Interviewer: The target is a bacterial vitamin B12 transport system substrate-binding protein.

Target sequence: MKYALLLLVLLCAVANASTDTNTEAERTPMRIIALAPHITEMLFAIGAGDKVVAVSDYSDYPAQAQSLPSVASYASINLEAVLALKPDVVIAWRSGNPAAELARLEALGIRIAYSDPLTLDDIASELIQLGELSGQQAQAQAVAQAFSQQLAELRAQYQHKKPLPVFFAMGTAPLSTVANNAWPQQMLTLCGAQNVFNRVKGDYPQVGIEQLLLAAPELIIQPVKQVDMADWRYWQRFSALPAVKKQQFLAIEADLIYRTTPRTISGIRQLCQGIDAYR

Starting minibinder: MRFDDLEDLDEEELEELAEELREDGFDAFAELASAFGVDDRPELDDDDRREFRSFFFRFPEINFYPDDEDAREEMLEFLREFIEFLRRIRRRR

A model of the two together, with the target as the first chain:
């Protein structure tokens, strides 16, 4: 018994000695460049915001991101600025950043990672991947689990409610809408809305005013920059539409719909609540 | 129909088309996208769907700054990228 306690003390001393080999050289802060607004939002959401050294144009959320330098527009990447910042990784929007300039960065030895969620569930899986890239695995896992849980709760609450016929207006002249696998259509499906054009060909079809009159939507949904500046004057000449006759319109903030981020939950909640109000 | 002949546009014609997009906003962009019938093509893969979607997400943000030379140049760059995308989709079956 006495020698067993002495042996345990010696084993603890050996274990502590092995941790002294980890030096300051391994603690160099990671440096991330985020080349699209949704990437910036996702990195800040998982607690990696202190590692972001540059962003793209339009990277306005959270407010802390507004102090970071921009090294890209949607059309171009400032390759010299990127190289001068010495990033450990550049995280790019695969479909939204210029592929040729990304290829040039790779050829110059810059590590490129990609973010481009296609489905609502992809937001959670990409948060986990960004957690691994940024060393924020625990917080990324927690944020992704909370996102997935909230998405499941919204789906359970709204998906099987009485269908409301809706028209999602991306544009008015020509009338452009969403269908099938379109990103906004995934939200309409989750909310239990009946998209009057979901069976047309394509994800972002153009439709005719005669088709819309026949489809007879009860609600017109329109993404806008600011919901308090929504303008419904275009629709007023179509009083035969049930939505117009009843003055049933829903404005949704475009950033909550068109950015593939954890804030999409807020957009979905507002969309589902707005649709439910007219049931 | 100038949208049907985008493969033959020179730089001055591209600049005129970019000015139309800037003046008429999203509706002119949607008309251009529809004229090429991207949604009528054989099934697009996931990367093509993401790229097509990206133009619809980007255009509203670019069009918020319509009042200066930077906005004009950004719209022209946007248009060049979109036309190149349309050319790639048209060649693929």

Designer: All structures and binding changes here are computed predictions, not measurements.

Interviewer: The first trial changes binder glutamate 61 to aspartate and glutamate 77 to alanine. Is this a stronger binder?

Designer: No, it's predicted to be far weaker, so the start remains our reference. Glu61 forms a salt bridge with target Arg259 and a hydrogen bond with target Tyr74, while Glu77 rests against target Ala75. The shorter aspartate may not reach those partners, but the variant has no reliable placement, and either substitution could be responsible.

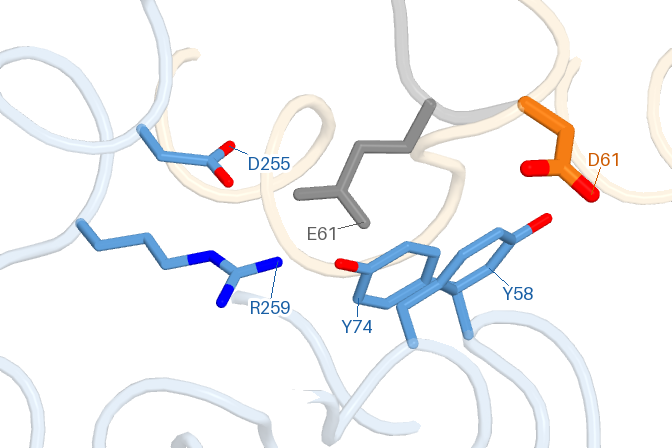
Glutamate 61 to aspartate, overlaid on the reference pose, with the old side chain gray, the new orange, and target Tyr58, Tyr74, Asp255 and Arg259 blue. Here and below, any dashes link polar atoms that lie close in one sampled model; the discussion ignores those that don't recur across predictions.

Interviewer: Take binder arginine 41 to aspartate, glutamate 51 to isoleucine and glutamate 61 to aspartate. Does that retain, exceed or fall short of the reference's binding?

Designer: It falls far short in the prediction, and its position is uncertain. In the reference, Arg41 has no lasting contact and Glu51 only grazes target Ser95. Suspicion falls again on shortening binder Glu61, though neither trial isolates that.

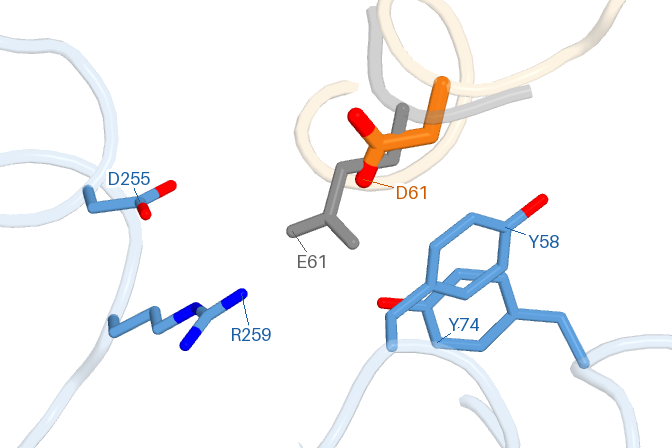
Glutamate 61 to aspartate, overlaid on the reference pose near target Tyr58, Tyr74, Asp255 and Arg259.

Interviewer: With alanine 30 to leucine, arginine 53 to asparagine and phenylalanine 64 to arginine, would the binder bind less well?

Designer: No, it's expected to bind better, and becomes the reference. Leu30 reaches target Met170 and Ser176, where alanine hardly meets the surface. Asn53 gives up a salt bridge to target Asp116 but hydrogen-bonds to target Tyr204. Phe64 leans on target Lys225, whereas Arg64 pairs with target Asp255, despite the positive Arg259 nearby. Fuller hydrophobic packing and charge pairing may both help, but their shares are unknown.

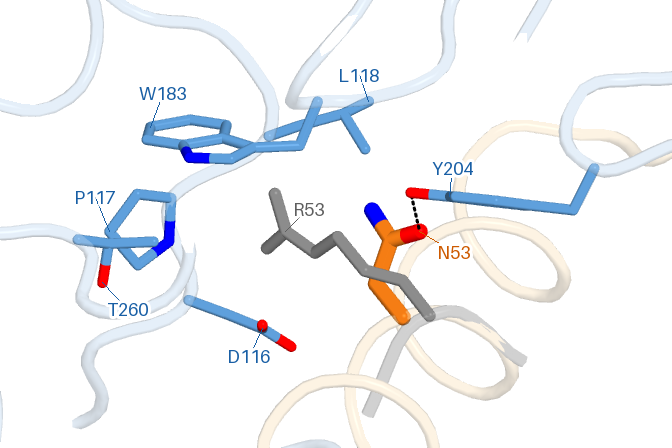
Arginine 53 to asparagine, with target residues including Asp116, Pro117 and Tyr204.

Interviewer: Assuming a binder with serine 54 to glutamine and arginine 58 to threonine were built, would it beat the reference?

Designer: Probably not; predicted binding drops sharply, with no dependable pose. Ser54 sits against target Trp93 and hydrogen-bonds to the target's Ser95 backbone, while Arg58 lies along target Tyr74 and Trp93. Glutamine may crowd serine's spot, and threonine may be too short to cover the rings.

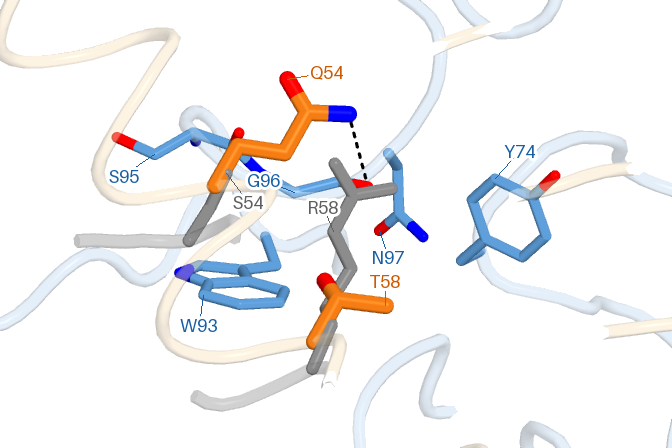
Serine 54 to glutamine and arginine 58 to threonine, near target Tyr74, Trp93 and Ser95.

Interviewer: Does binder phenylalanine 57 to methionine cost us anything?

Designer: Yes, modelled binding weakens, so Phe57 stays. From helix 4, it nestles among target Trp93, Trp183, Tyr258 and Thr260. Methionine keeps the aromatic neighbours but loses the threonine, and contacts shift around binder Asp46 and Arg50. A rigid ring probably fills this aromatic pocket better than a flexible chain.

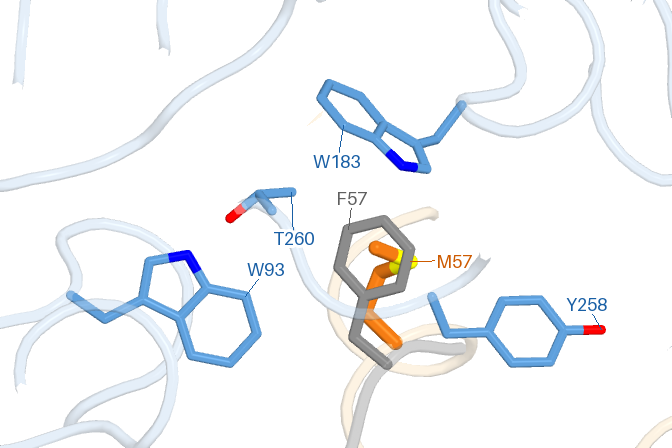
Phenylalanine 57 to methionine, among target Trp93, Trp183, Tyr258 and Thr260.

Interviewer: Is the binder stronger with leucine 30, isoleucine 62 and glutamate 74 all changed to tyrosine?

Designer: No, it's computed to be much weaker, and cannot be placed with confidence. In the reference, Leu30 touches target Met170, Ile62 meets target Tyr58 and Tyr74, and binder Glu74 hydrogen-bonds to that same Tyr58. Bulky rings could overfill any of these sites.

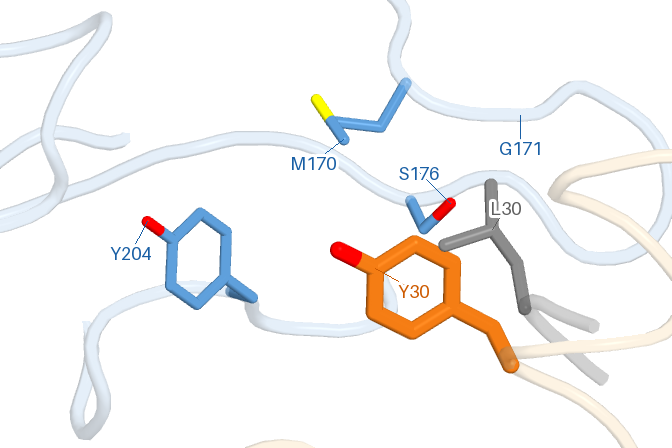
Leucine 30 to tyrosine, beside target Met170, Gly171, Ser176 and Tyr204.

Interviewer: Now binder aspartate 46 to serine and arginine 50 to leucine. Does binding match, exceed or trail the reference's?

Designer: It's predicted to trail badly. Both original residues contact target Leu118, and Arg50 hydrogen-bonds to the backbone of target Asp116, which leucine's side chain cannot do. That may matter, but no trustworthy pose confirms it, and the serine could contribute too.

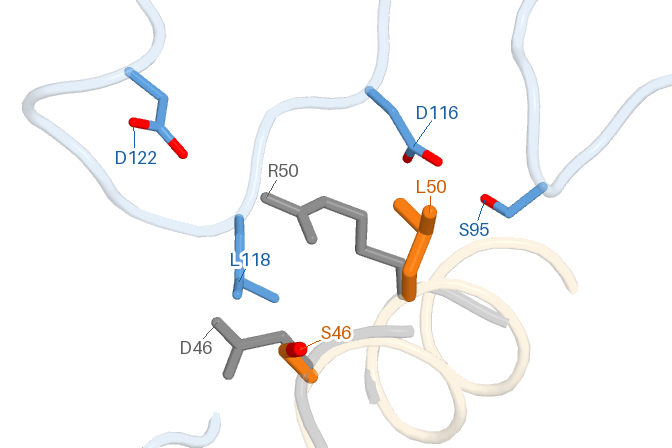
Arginine 50 to leucine and aspartate 46 to serine, overlaid on the reference pose near target Ser95, Asp116 and Leu118.

Interviewer: Would a binder with aspartate 27 to glutamate and arginine 50 to glycine bind less well?

Designer: Yes, far less well by prediction, with no settled placement. Asp27 hydrogen-bonds to target Thr172, and extra length may spoil that geometry. Glycine removes the side chain lying against target Asp116 and Leu118, and tends to loosen helices. Binder Arg50 again looks valuable, though it hasn't changed alone.

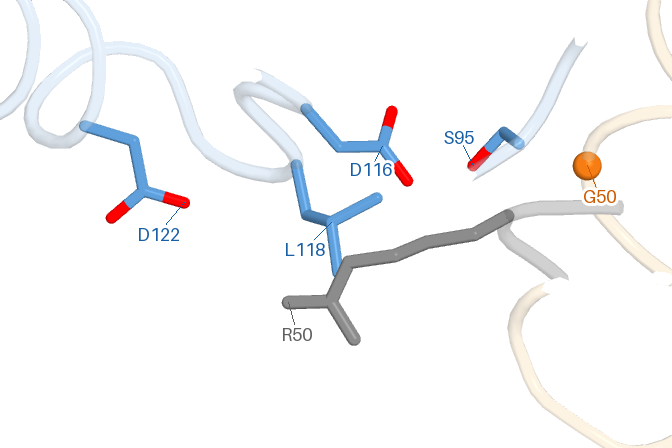
Arginine 50 to glycine, near target Ser95, Asp116, Leu118 and Asp122.

Interviewer: If built, would a binder with just arginine 41 to tyrosine beat the reference?

Designer: Probably not; it's expected to fall short. In the current reference, this loop arginine rests on target Lys201 and Gly202. Tyrosine finds no stable contact, and binder Asn53 loses its hydrogen bond to target Tyr204. Whether those losses cause the decline is unclear.

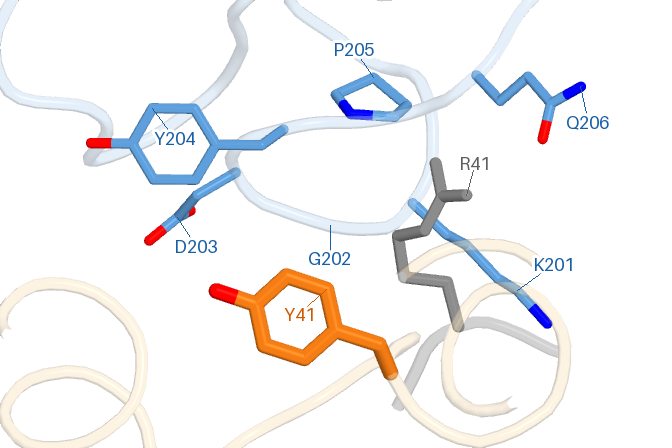
Arginine 41 to tyrosine, beside the target loop from Lys201 to Gln206.

Interviewer: Is there a cost to binder glutamate 51 to isoleucine, arginine 58 to glutamine and arginine 64 to proline?

Designer: Yes, a large predicted loss, leaving the pose unresolved. Proline cannot keep the salt bridge to target Asp255 and may distort the end of binder helix 4. The other substitutions, facing target Ser95, Tyr74 and Trp93, could add to the damage.

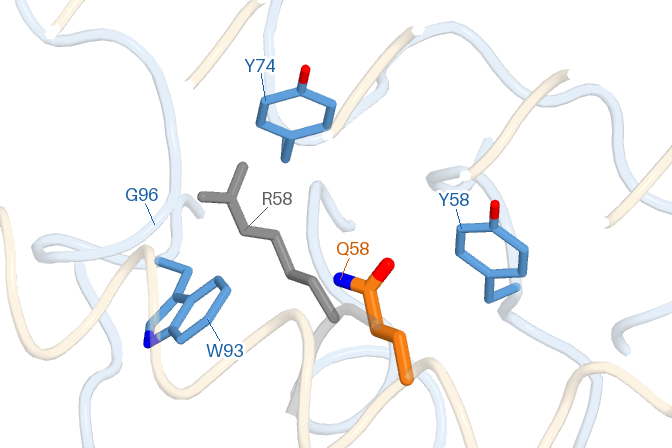
Arginine 58 to glutamine, near target Tyr58, Tyr74, Trp93 and Gly96.

Interviewer: Does arginine 58 to glutamine with glutamate 61 to methionine make a stronger binder?

Designer: No, it's modelled as weaker, so the reference stands. Gln58 still touches target Tyr74 and Trp93. Met61 contacts target Pro37 and Tyr58 but cannot form the salt bridge to Arg259, and binder Arg64 loses its own to target Asp255. Nonpolar contact seems a poor exchange for charge pairing here.

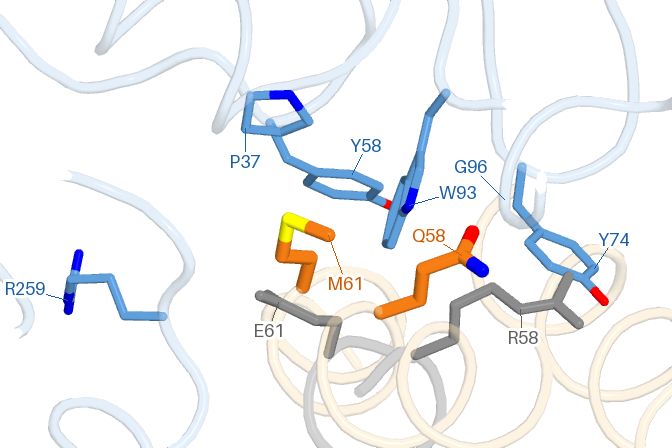
Glutamate 61 to methionine and arginine 58 to glutamine, near target Pro37, Tyr58, Tyr74, Trp93 and Arg259.

Interviewer: Does binder glutamate 81 to arginine retain, exceed or fall short of the reference's binding?

Designer: It exceeds it in the prediction, and is carried forward. Glu81, on helix 5, only brushes target Tyr74 and Ala75. Arginine hydrogen-bonds to their backbones and lies against target Ala75 and Pro98. It probably benefits from longer reach and from donating hydrogen bonds to loop carbonyls, which glutamate cannot.

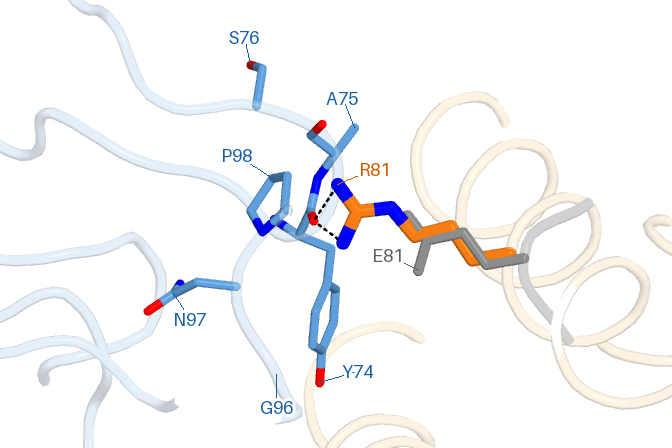
Glutamate 81 to arginine, near target Tyr74, Ala75 and Pro98.

Interviewer: Would the binder do less well with phenylalanine 57 to asparagine and arginine 58 to asparagine?

Designer: Yes, computed binding is far poorer, and no convincing pose emerges. Small polar side chains probably leave the pocket at target Trp183 and Tyr258 underfilled and uncover target Tyr74 and Trp93. That fits the earlier methionine result, although this trial can't separate the substitutions.

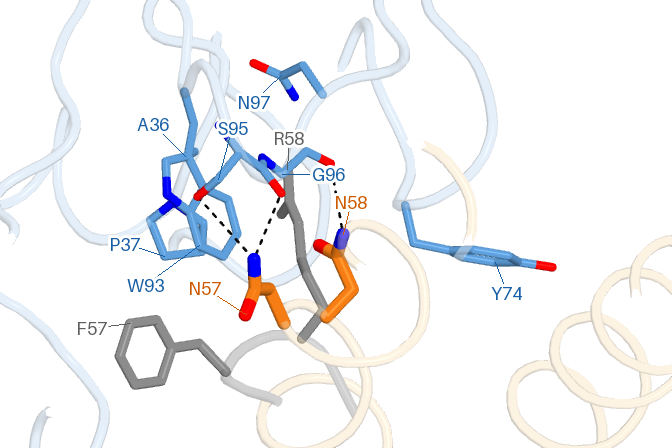
Phenylalanine 57 and arginine 58 to asparagine, near target Pro37, Tyr74 and Trp93.

Interviewer: Suppose the binder were built with aspartate 27 to serine and arginine 41 to aspartate. Would it beat the reference?

Designer: Most likely, yes; it's predicted to bind better and becomes the reference. Ser27 keeps the hydrogen bond to the target's Thr172 backbone, while binder Phe26 gains contact with target Met170, and binder Leu30 with target Tyr204. The smaller serine may let helix 3 settle closer, though some contacts elsewhere disappear. Arg41 by now only skims target Lys201 and Asp41 has no regular partner, so contacts don't explain its role.

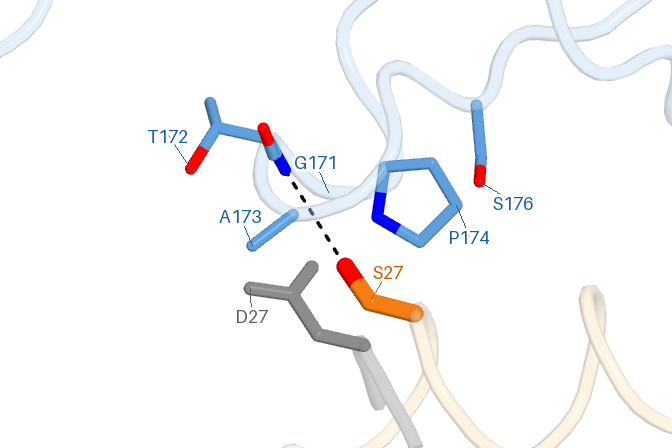
Aspartate 27 to serine, beside target Gly171, Thr172 and Ala173.

Interviewer: Do binder arginine 58 to glutamate and glutamate 61 to glutamine cost us anything?

Designer: Yes, predicted binding declines, so neither is kept. Glu58 still meets target Tyr74 but loses target Trp93 and a hydrogen bond to the Gly96 backbone. Gln61 holds target Arg259 by a hydrogen bond in place of a salt bridge. Either change could account for it.

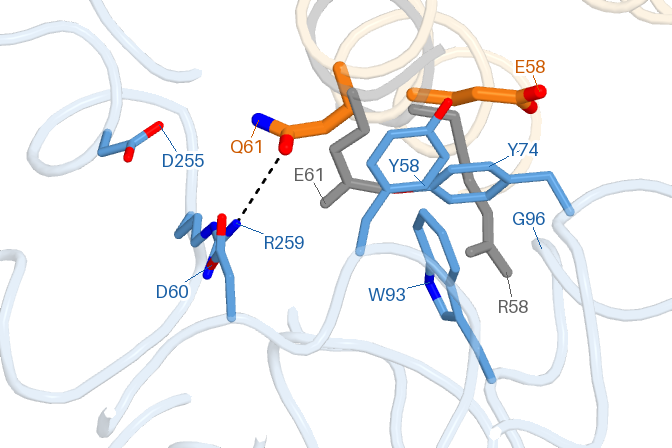
Arginine 58 to glutamate and glutamate 61 to glutamine, near target Tyr74, Trp93, Gly96 and Arg259.

Interviewer: Which design comes out best overall?

Designer: The one carrying Ser27, Leu30, Asp41, Asn53, Arg64 and Arg81. It's predicted to bind far better than the start, with a confidently modelled interface.

Final sequence: MRFDDLEDLDEEELEELAEELREDGFSAFLELASAFGVDDDPELDDDDRREFNSFFFRFPEINRYPDDEDAREEMLEFLRRFIEFLRRIRRRR

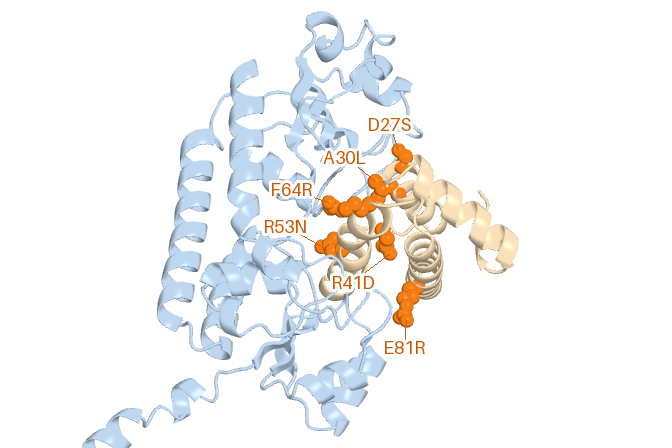
The final complex, with the target pale blue, the binder pale orange and side chains that differ from the start as orange spheres.

Interviewer: What does this target want from a binder?

Designer: The predictions favor an interface centred on binder helix 4. Single substitutions give the clearest support to an aromatic Phe57, set among target Trp93, Trp183 and Tyr258, and to a long hydrogen-bond donor on helix 5, Arg81, reaching the backbone of target Ala75.

Combined substitutions suggest keeping a small Ser54 and long arginines at binder positions 50 and 58. They also favor complementary charges, with Glu61 facing target Arg259 and Arg64 facing target Asp255. On binder helix 3, they point to a small polar residue at 27 and a medium hydrophobic one at 30.

The predictions disfavor replacing the binder's ring at 57 or putting tyrosine at 41. More tentatively, they argue against shortening or neutralizing Glu61, adding bulky side chains at 30, 54, 62 or 74, and putting glycine or proline into helix 4.